The starting design is a 122-residue nanobody (VHH) directed at a betaproteobacterial methylated-DNA--[protein]-cysteine S-methyltransferase. All structures and binding effects here come from computation, not measurement.

Target sequence: MQAFQARLRAPFGMVGIAADEKFVTGIRYLAPDATPLPPPKNTLAYLACVQIQAYLEDGSYVFDLPLKLAGTHHRVQVWQAMQRIPAGSTLTYGELARDIGSSPRAVGGACGANPLPLIVPCHRVVAAGGDIGGFMGRRAEGFERSIKRWLLEHEGAR

Starting nanobody: QVQLQESGGGLVQAGGSLRLSCAASGRISSKDAVGWFRQAPGKEREFVAAVLWGGDFPYNADSVKGRFTISRDNAKNTVSLQMNSLKPEDTAVYYCAAGRPLVITVSRYDYWGQGTQVTVSS

Numbering is sequential along each chain, without an antibody scheme. The nanobody's CDR2 lies against the target's Lys41–Val50 stretch, where a loop enters a helix. CDR3 reaches from that helix to the target's Tyr61–Asp64 loop. Lys31 in CDR1 forms a salt bridge with target Glu57, and framework Asn60 hydrogen-bonds to target Asn42. Each variant is built on and compared with the reference, the best design so far.

## L102Y and V103T

In CDR3, Leu102 rests on target Tyr46, Leu47 and Val50 and makes a backbone hydrogen bond to Gln51, while Val103 touches target Asp64. For L102Y with V103T, predicted binding is much lower. No reliable pose emerges. Tyrosine may be too large for this helical surface, though the threonine could also contribute.

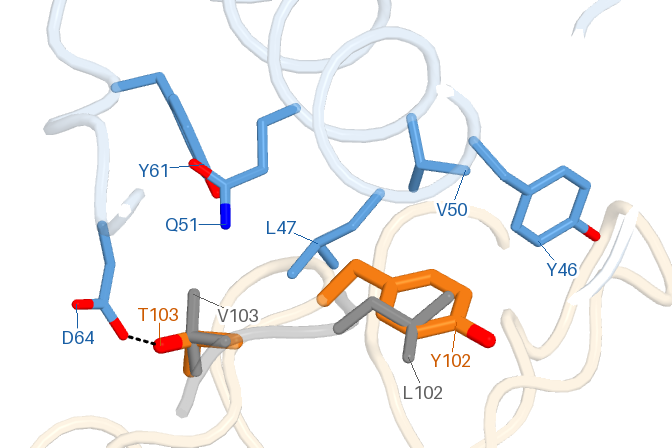
L102Y and V103T near target Leu47, Val50 and Asp64, with old side chains gray, new ones orange and target residues blue. Throughout, dashed lines are the polar contacts of just the one model drawn; the text counts only contacts that most of the models share.

## F57N and R108Q

Phe57 in CDR2 contacts target Lys41 and Tyr46, with a backbone hydrogen bond to the latter. Arg108 in CDR3 lies against target Val62 and hydrogen-bonds to its backbone. Once F57N and R108Q are introduced, the modelled interaction weakens sharply. The binder's placement becomes uncertain. Glutamine lacks arginine's reach and charge, but the two effects cannot be separated.

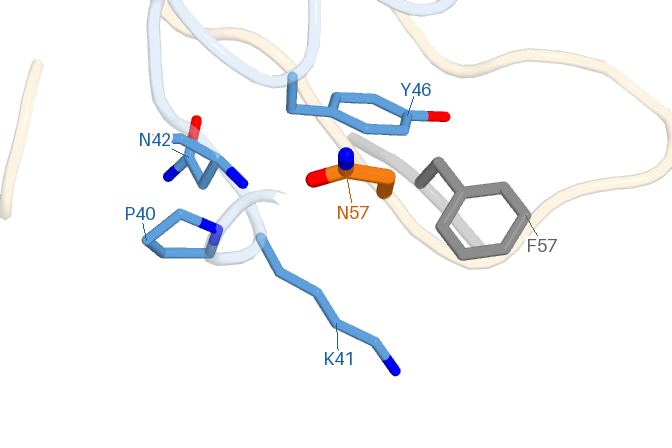
F57N, overlaid on the earlier pose, near target Lys41 and Tyr46.

## L52F and R108K

These replacements alter CDR2's Leu52, which touches target Val50, and Arg108, the partner of target Val62. The affinity prediction is a steep decline from the reference, with no dependable pose. Phenylalanine may crowd the helix, and lysine keeps the charge without arginine's broad hydrogen-bonding group.

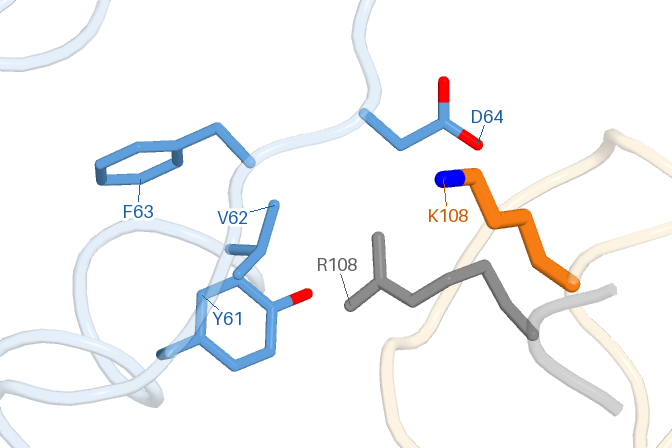
R108K beside the target's Tyr61–Asp64 loop.

## Y59Q and T105S

Tyr59 in CDR2 spreads over target Asn42, Thr43, Leu44 and Leu47. Thr105 in CDR3 hydrogen-bonds to target Asp64 through backbone and side chain. Carrying Y59Q and T105S, the nanobody is expected to bind far more weakly. Its position is unresolved. Serine keeps a hydroxyl, so losing the broad ring seems the likelier cause.

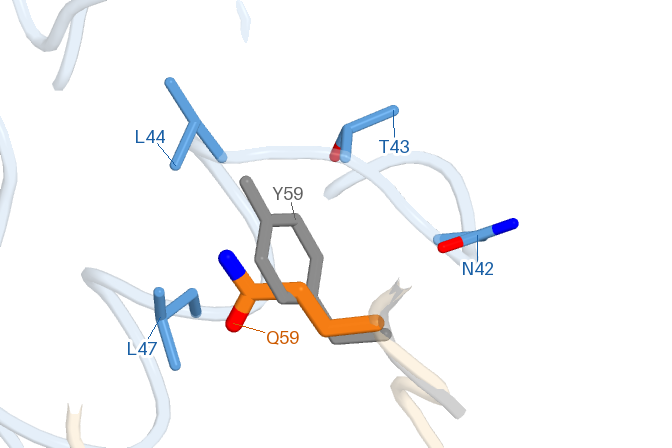
Y59Q, overlaid on the earlier pose, near target Asn42, Leu44 and Leu47.

## Y59N and L102W

Tyr59 and Leu102 both contact target Leu47 on the helix. Swapping in Y59N and L102W is predicted to leave a much weaker binder. No convincing complex forms in the model. Asparagine may cover too little nonpolar surface, and tryptophan may demand too much room.

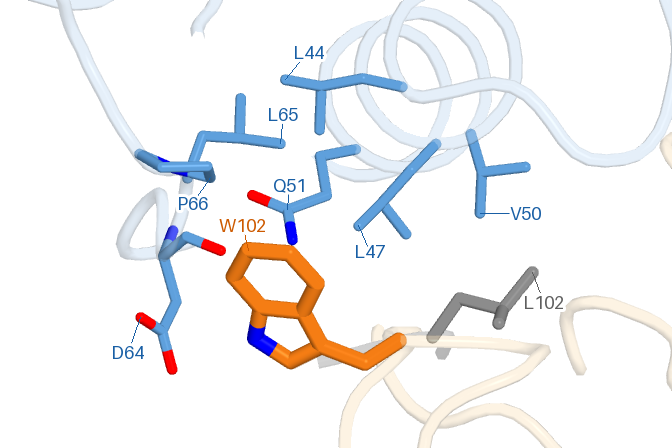
L102W near target Leu47, Val50 and Gln51.

## T105R and R108K

Thr105 and Arg108 hold the target loop at Asp64 and Val62, respectively. For T105R with R108K, computed binding is far lower, and no trustworthy pose remains. Added positive charge might seem suited to an aspartate, but the geometry of the original hydrogen bonds may matter more.

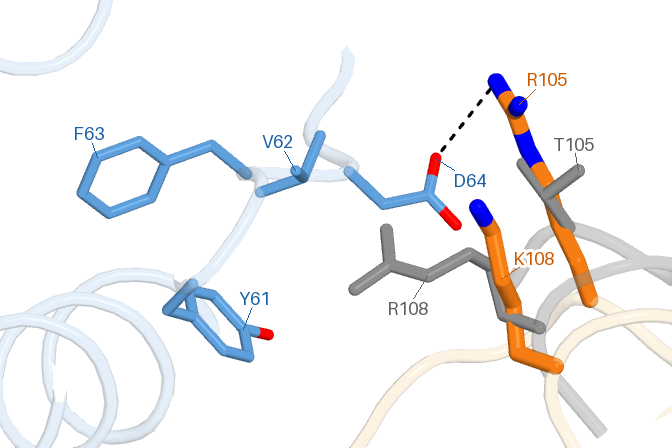
T105R and R108K near target Val62 and Asp64.

## F57P and I104Q

Phe57 makes a backbone hydrogen bond to target Tyr46, as CDR3's Ile104 does to target Asp64. With F57P and I104Q introduced, the predicted interaction weakens greatly. The model settles on no clear arrangement. Proline could distort CDR2, while glutamine removes a branched side chain that may help shape CDR3.

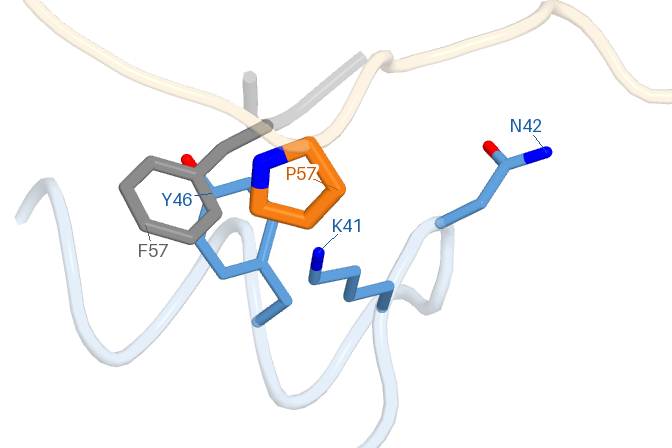
F57P, overlaid on the earlier pose, near target Lys41 and Tyr46.

## L52Y and Y59T

Leu52 meets target Val50, and Tyr59 covers the start of the same helix. For L52Y with Y59T, modelled affinity declines far below the reference. No credible pose is found. Crowding at binder position 52 and lost coverage at 59 are both plausible, as in earlier variants.

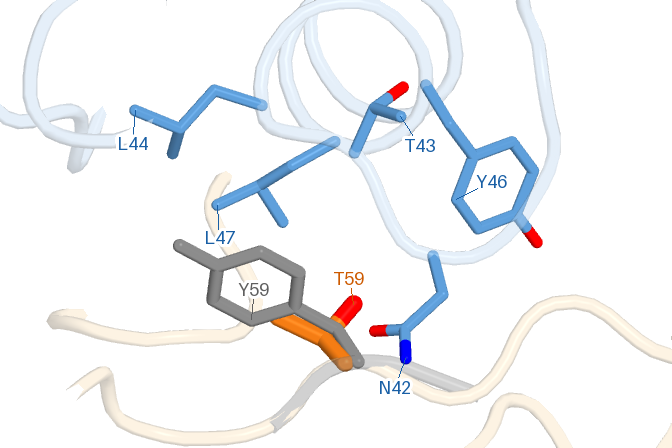
Y59T, overlaid on the earlier pose, near target Thr43, Leu44 and Leu47.

## F57V and V103R

Phe57 sits against target Lys41 and Tyr46, and Val103 against target Asp64. Carrying F57V and V103R, the nanobody is predicted to bind about as well as the reference, which stays in place.

Val57 keeps the old contacts, suggesting that the ring is dispensable. Arg103 still touches target Asp64 and adds hydrogen bonds to Tyr61 and the Val62 backbone. Binder Arg100 gains a salt bridge with target Asp58, but Arg108 loses its bond to Val62. Gains and losses may cancel.

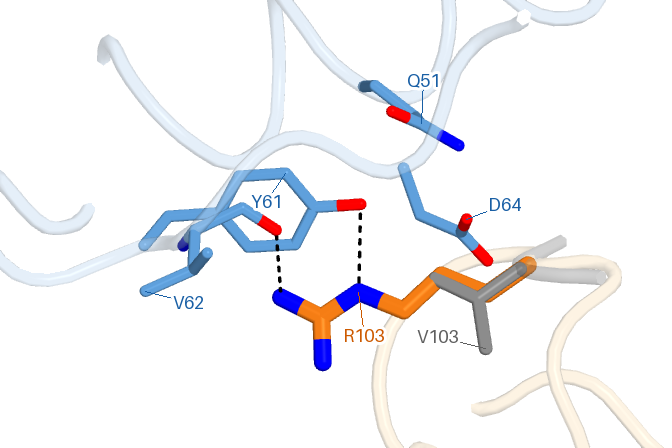
V103R near target Tyr61, Val62 and Asp64.

## P58A and I104P

Pro58 in CDR2 only grazes target Asn42 and Tyr46, while Ile104 bonds through its backbone to target Asp64. Swapping in P58A and I104P is expected to leave a far weaker binder. The pose is undetermined. Proline has no backbone NH and restricts the chain, so it may disrupt the pairing with Asp64.

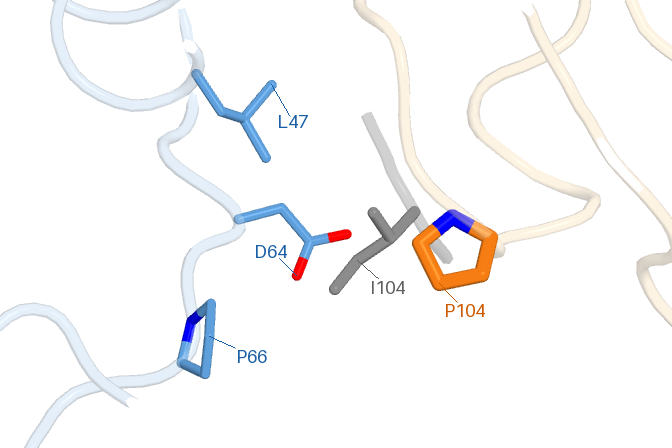
I104P near target Asp64 and Pro66.

## A33G and F57A

Ala33 in CDR1 has no consistent target contact, whereas Phe57 touches target Lys41 and Tyr46. For A33G with F57A, predicted binding is higher, and this variant becomes the reference.

Gly33 also makes no lasting contact, and Ala57 retains phenylalanine's contacts, including the backbone bond. Binder Pro101 loses its backbone bond to target Tyr61, and Leu102 its contact with target Val50. These changes do not explain the gain.

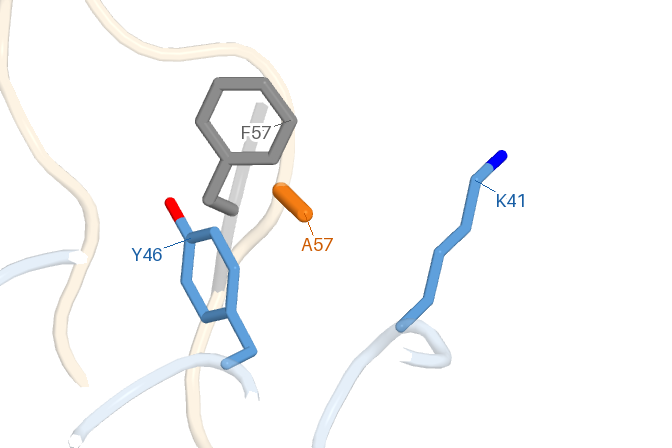
F57A beside target Lys41 and Tyr46.

## P58T and P101N

Pro58 brushes target Asn42 and Tyr46, and CDR3's Pro101 rests on target Ala54 and Tyr61. Once P58T and P101N are introduced, the modelled interaction strengthens greatly. Both are carried forward.

Thr58 only skims target Asn42, and Asn101 keeps the Tyr61 contact. Elsewhere, binder Leu102 regains Val50, Ile104 reaches Pro66 and Arg108 meets Asp64, although Leu52 leaves Val50 and Ala57 loses its bond to Tyr46. Removing the prolines may let the loops settle better, but neither replacement can be credited alone.

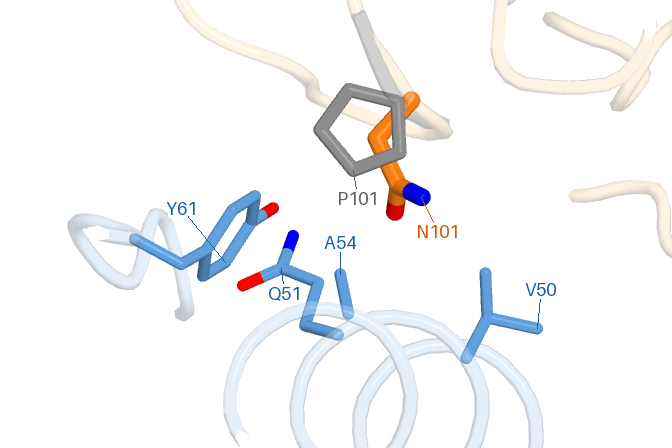
P101N near target Ala54 and Tyr61.

## T58Y and N101R

Thr58 is in slight contact with target Asn42, and Asn101 lies on target Tyr61. For T58Y with N101R, computed affinity improves on the reference, and this variant takes its place.

Tyr58 packs against target Asn42, as do binder Tyr59 and Lys65. Arg101 lies along target Ala54 and Tyr61 and forms a salt bridge with Glu57. Fuller packing and charge pairing probably outweigh a new, close approach of like charges between binder Asp62 and target Glu21.

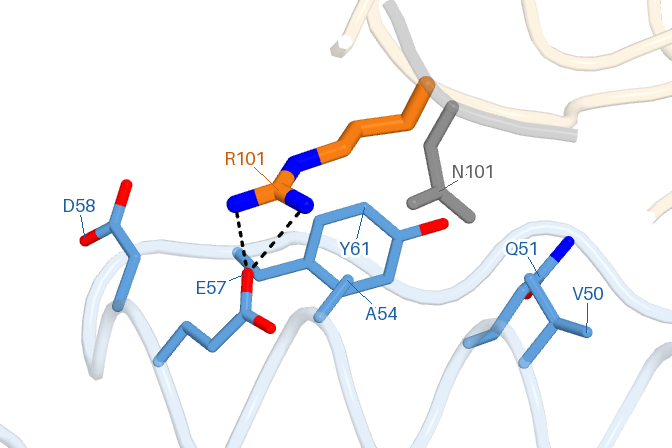
N101R near target Ala54, Glu57 and Tyr61.

## L102V and V103P

Leu102 now contacts target Leu47 and Val50, with its backbone bonded to Gln51, and Val103 touches target Asp64. Carrying L102V and V103P, the nanobody is predicted to be much weaker than the reference.

Pro103 still meets Asp64, but Val102 keeps only Leu47. The pose shifts: binder Asp56 gains target Lys41 and Asn42, while Tyr59 loses Asn42 and Thr43, and Asn60 its backbone bond to Asn42. A shorter side chain beside a rigid proline may unseat CDR3.

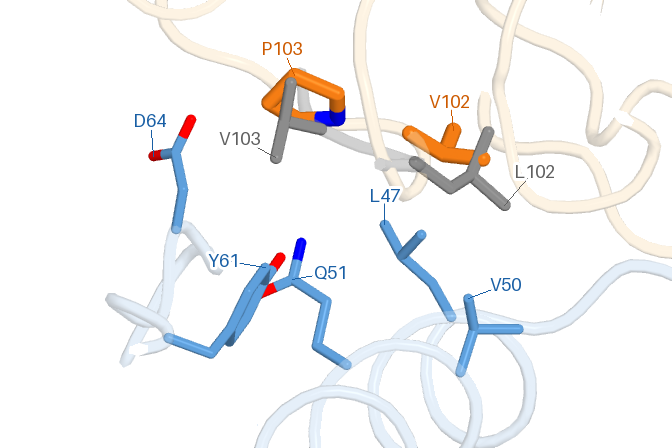
L102V and V103P near target Leu47, Val50, Gln51 and Asp64.

## Y58S and T105N

Tyr58 leans on target Asn42, and Thr105 bonds to target Asp64 through backbone and hydroxyl. Swapping in Y58S and T105N is expected to leave a weaker binder, so the reference stands. Ser58 only grazes target Asn42 and Tyr46, and Asn105 keeps just the backbone bond. Either loss could explain the decline.

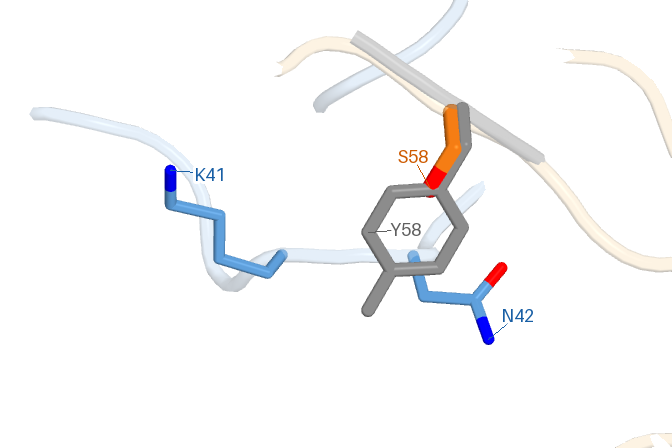
Y58S near target Lys41 and Asn42.

## What the predictions favor

The best design overall carries A33G, F57A, P58Y and P101R relative to the start. It has a confidently modelled interface and much stronger predicted binding.

Final sequence: QVQLQESGGGLVQAGGSLRLSCAASGRISSKDGVGWFRQAPGKEREFVAAVLWGGDAYYNADSVKGRFTISRDNAKNTVSLQMNSLKPEDTAVYYCAAGRRLVITVSRYDYWGQGTQVTVSS

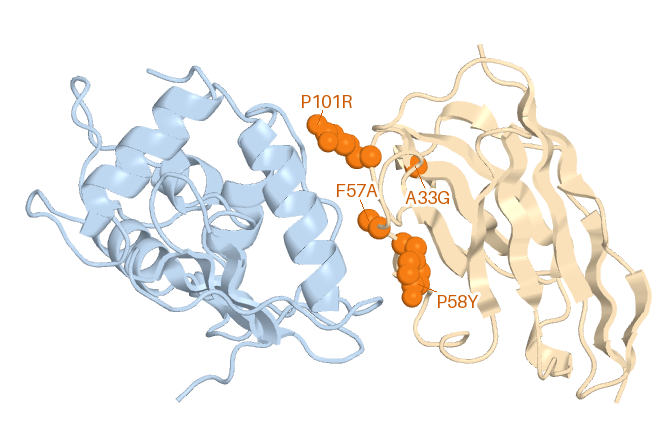
The final complex, with the target pale blue, the binder pale orange and side chains that differ from the start as orange spheres.

Since replacements come in pairs, individual preferences are inferences. On the target helix, the predictions favor the broad ring of binder Tyr59 over Leu44 and Leu47, and the medium-sized, nonpolar Leu102 against Leu47 and Val50. At target Asn42 they favor packing by Tyr58 and hydrogen bonds from Asn60 and Lys65, while binder position 57 can be small. Target Glu57 suits the positive Lys31 and Arg101. The target's Val62–Asp64 stretch suits Arg108, the backbone of Ile104 and the hydroxyl of Thr105.

The predictions disfavor variants with aromatics at binder positions 52 or 102, smaller polar residues at 59, or proline at 57, 103 or 104. Even conservative replacements of Leu102, Thr105 or Arg108 appear only in variants predicted to bind more weakly.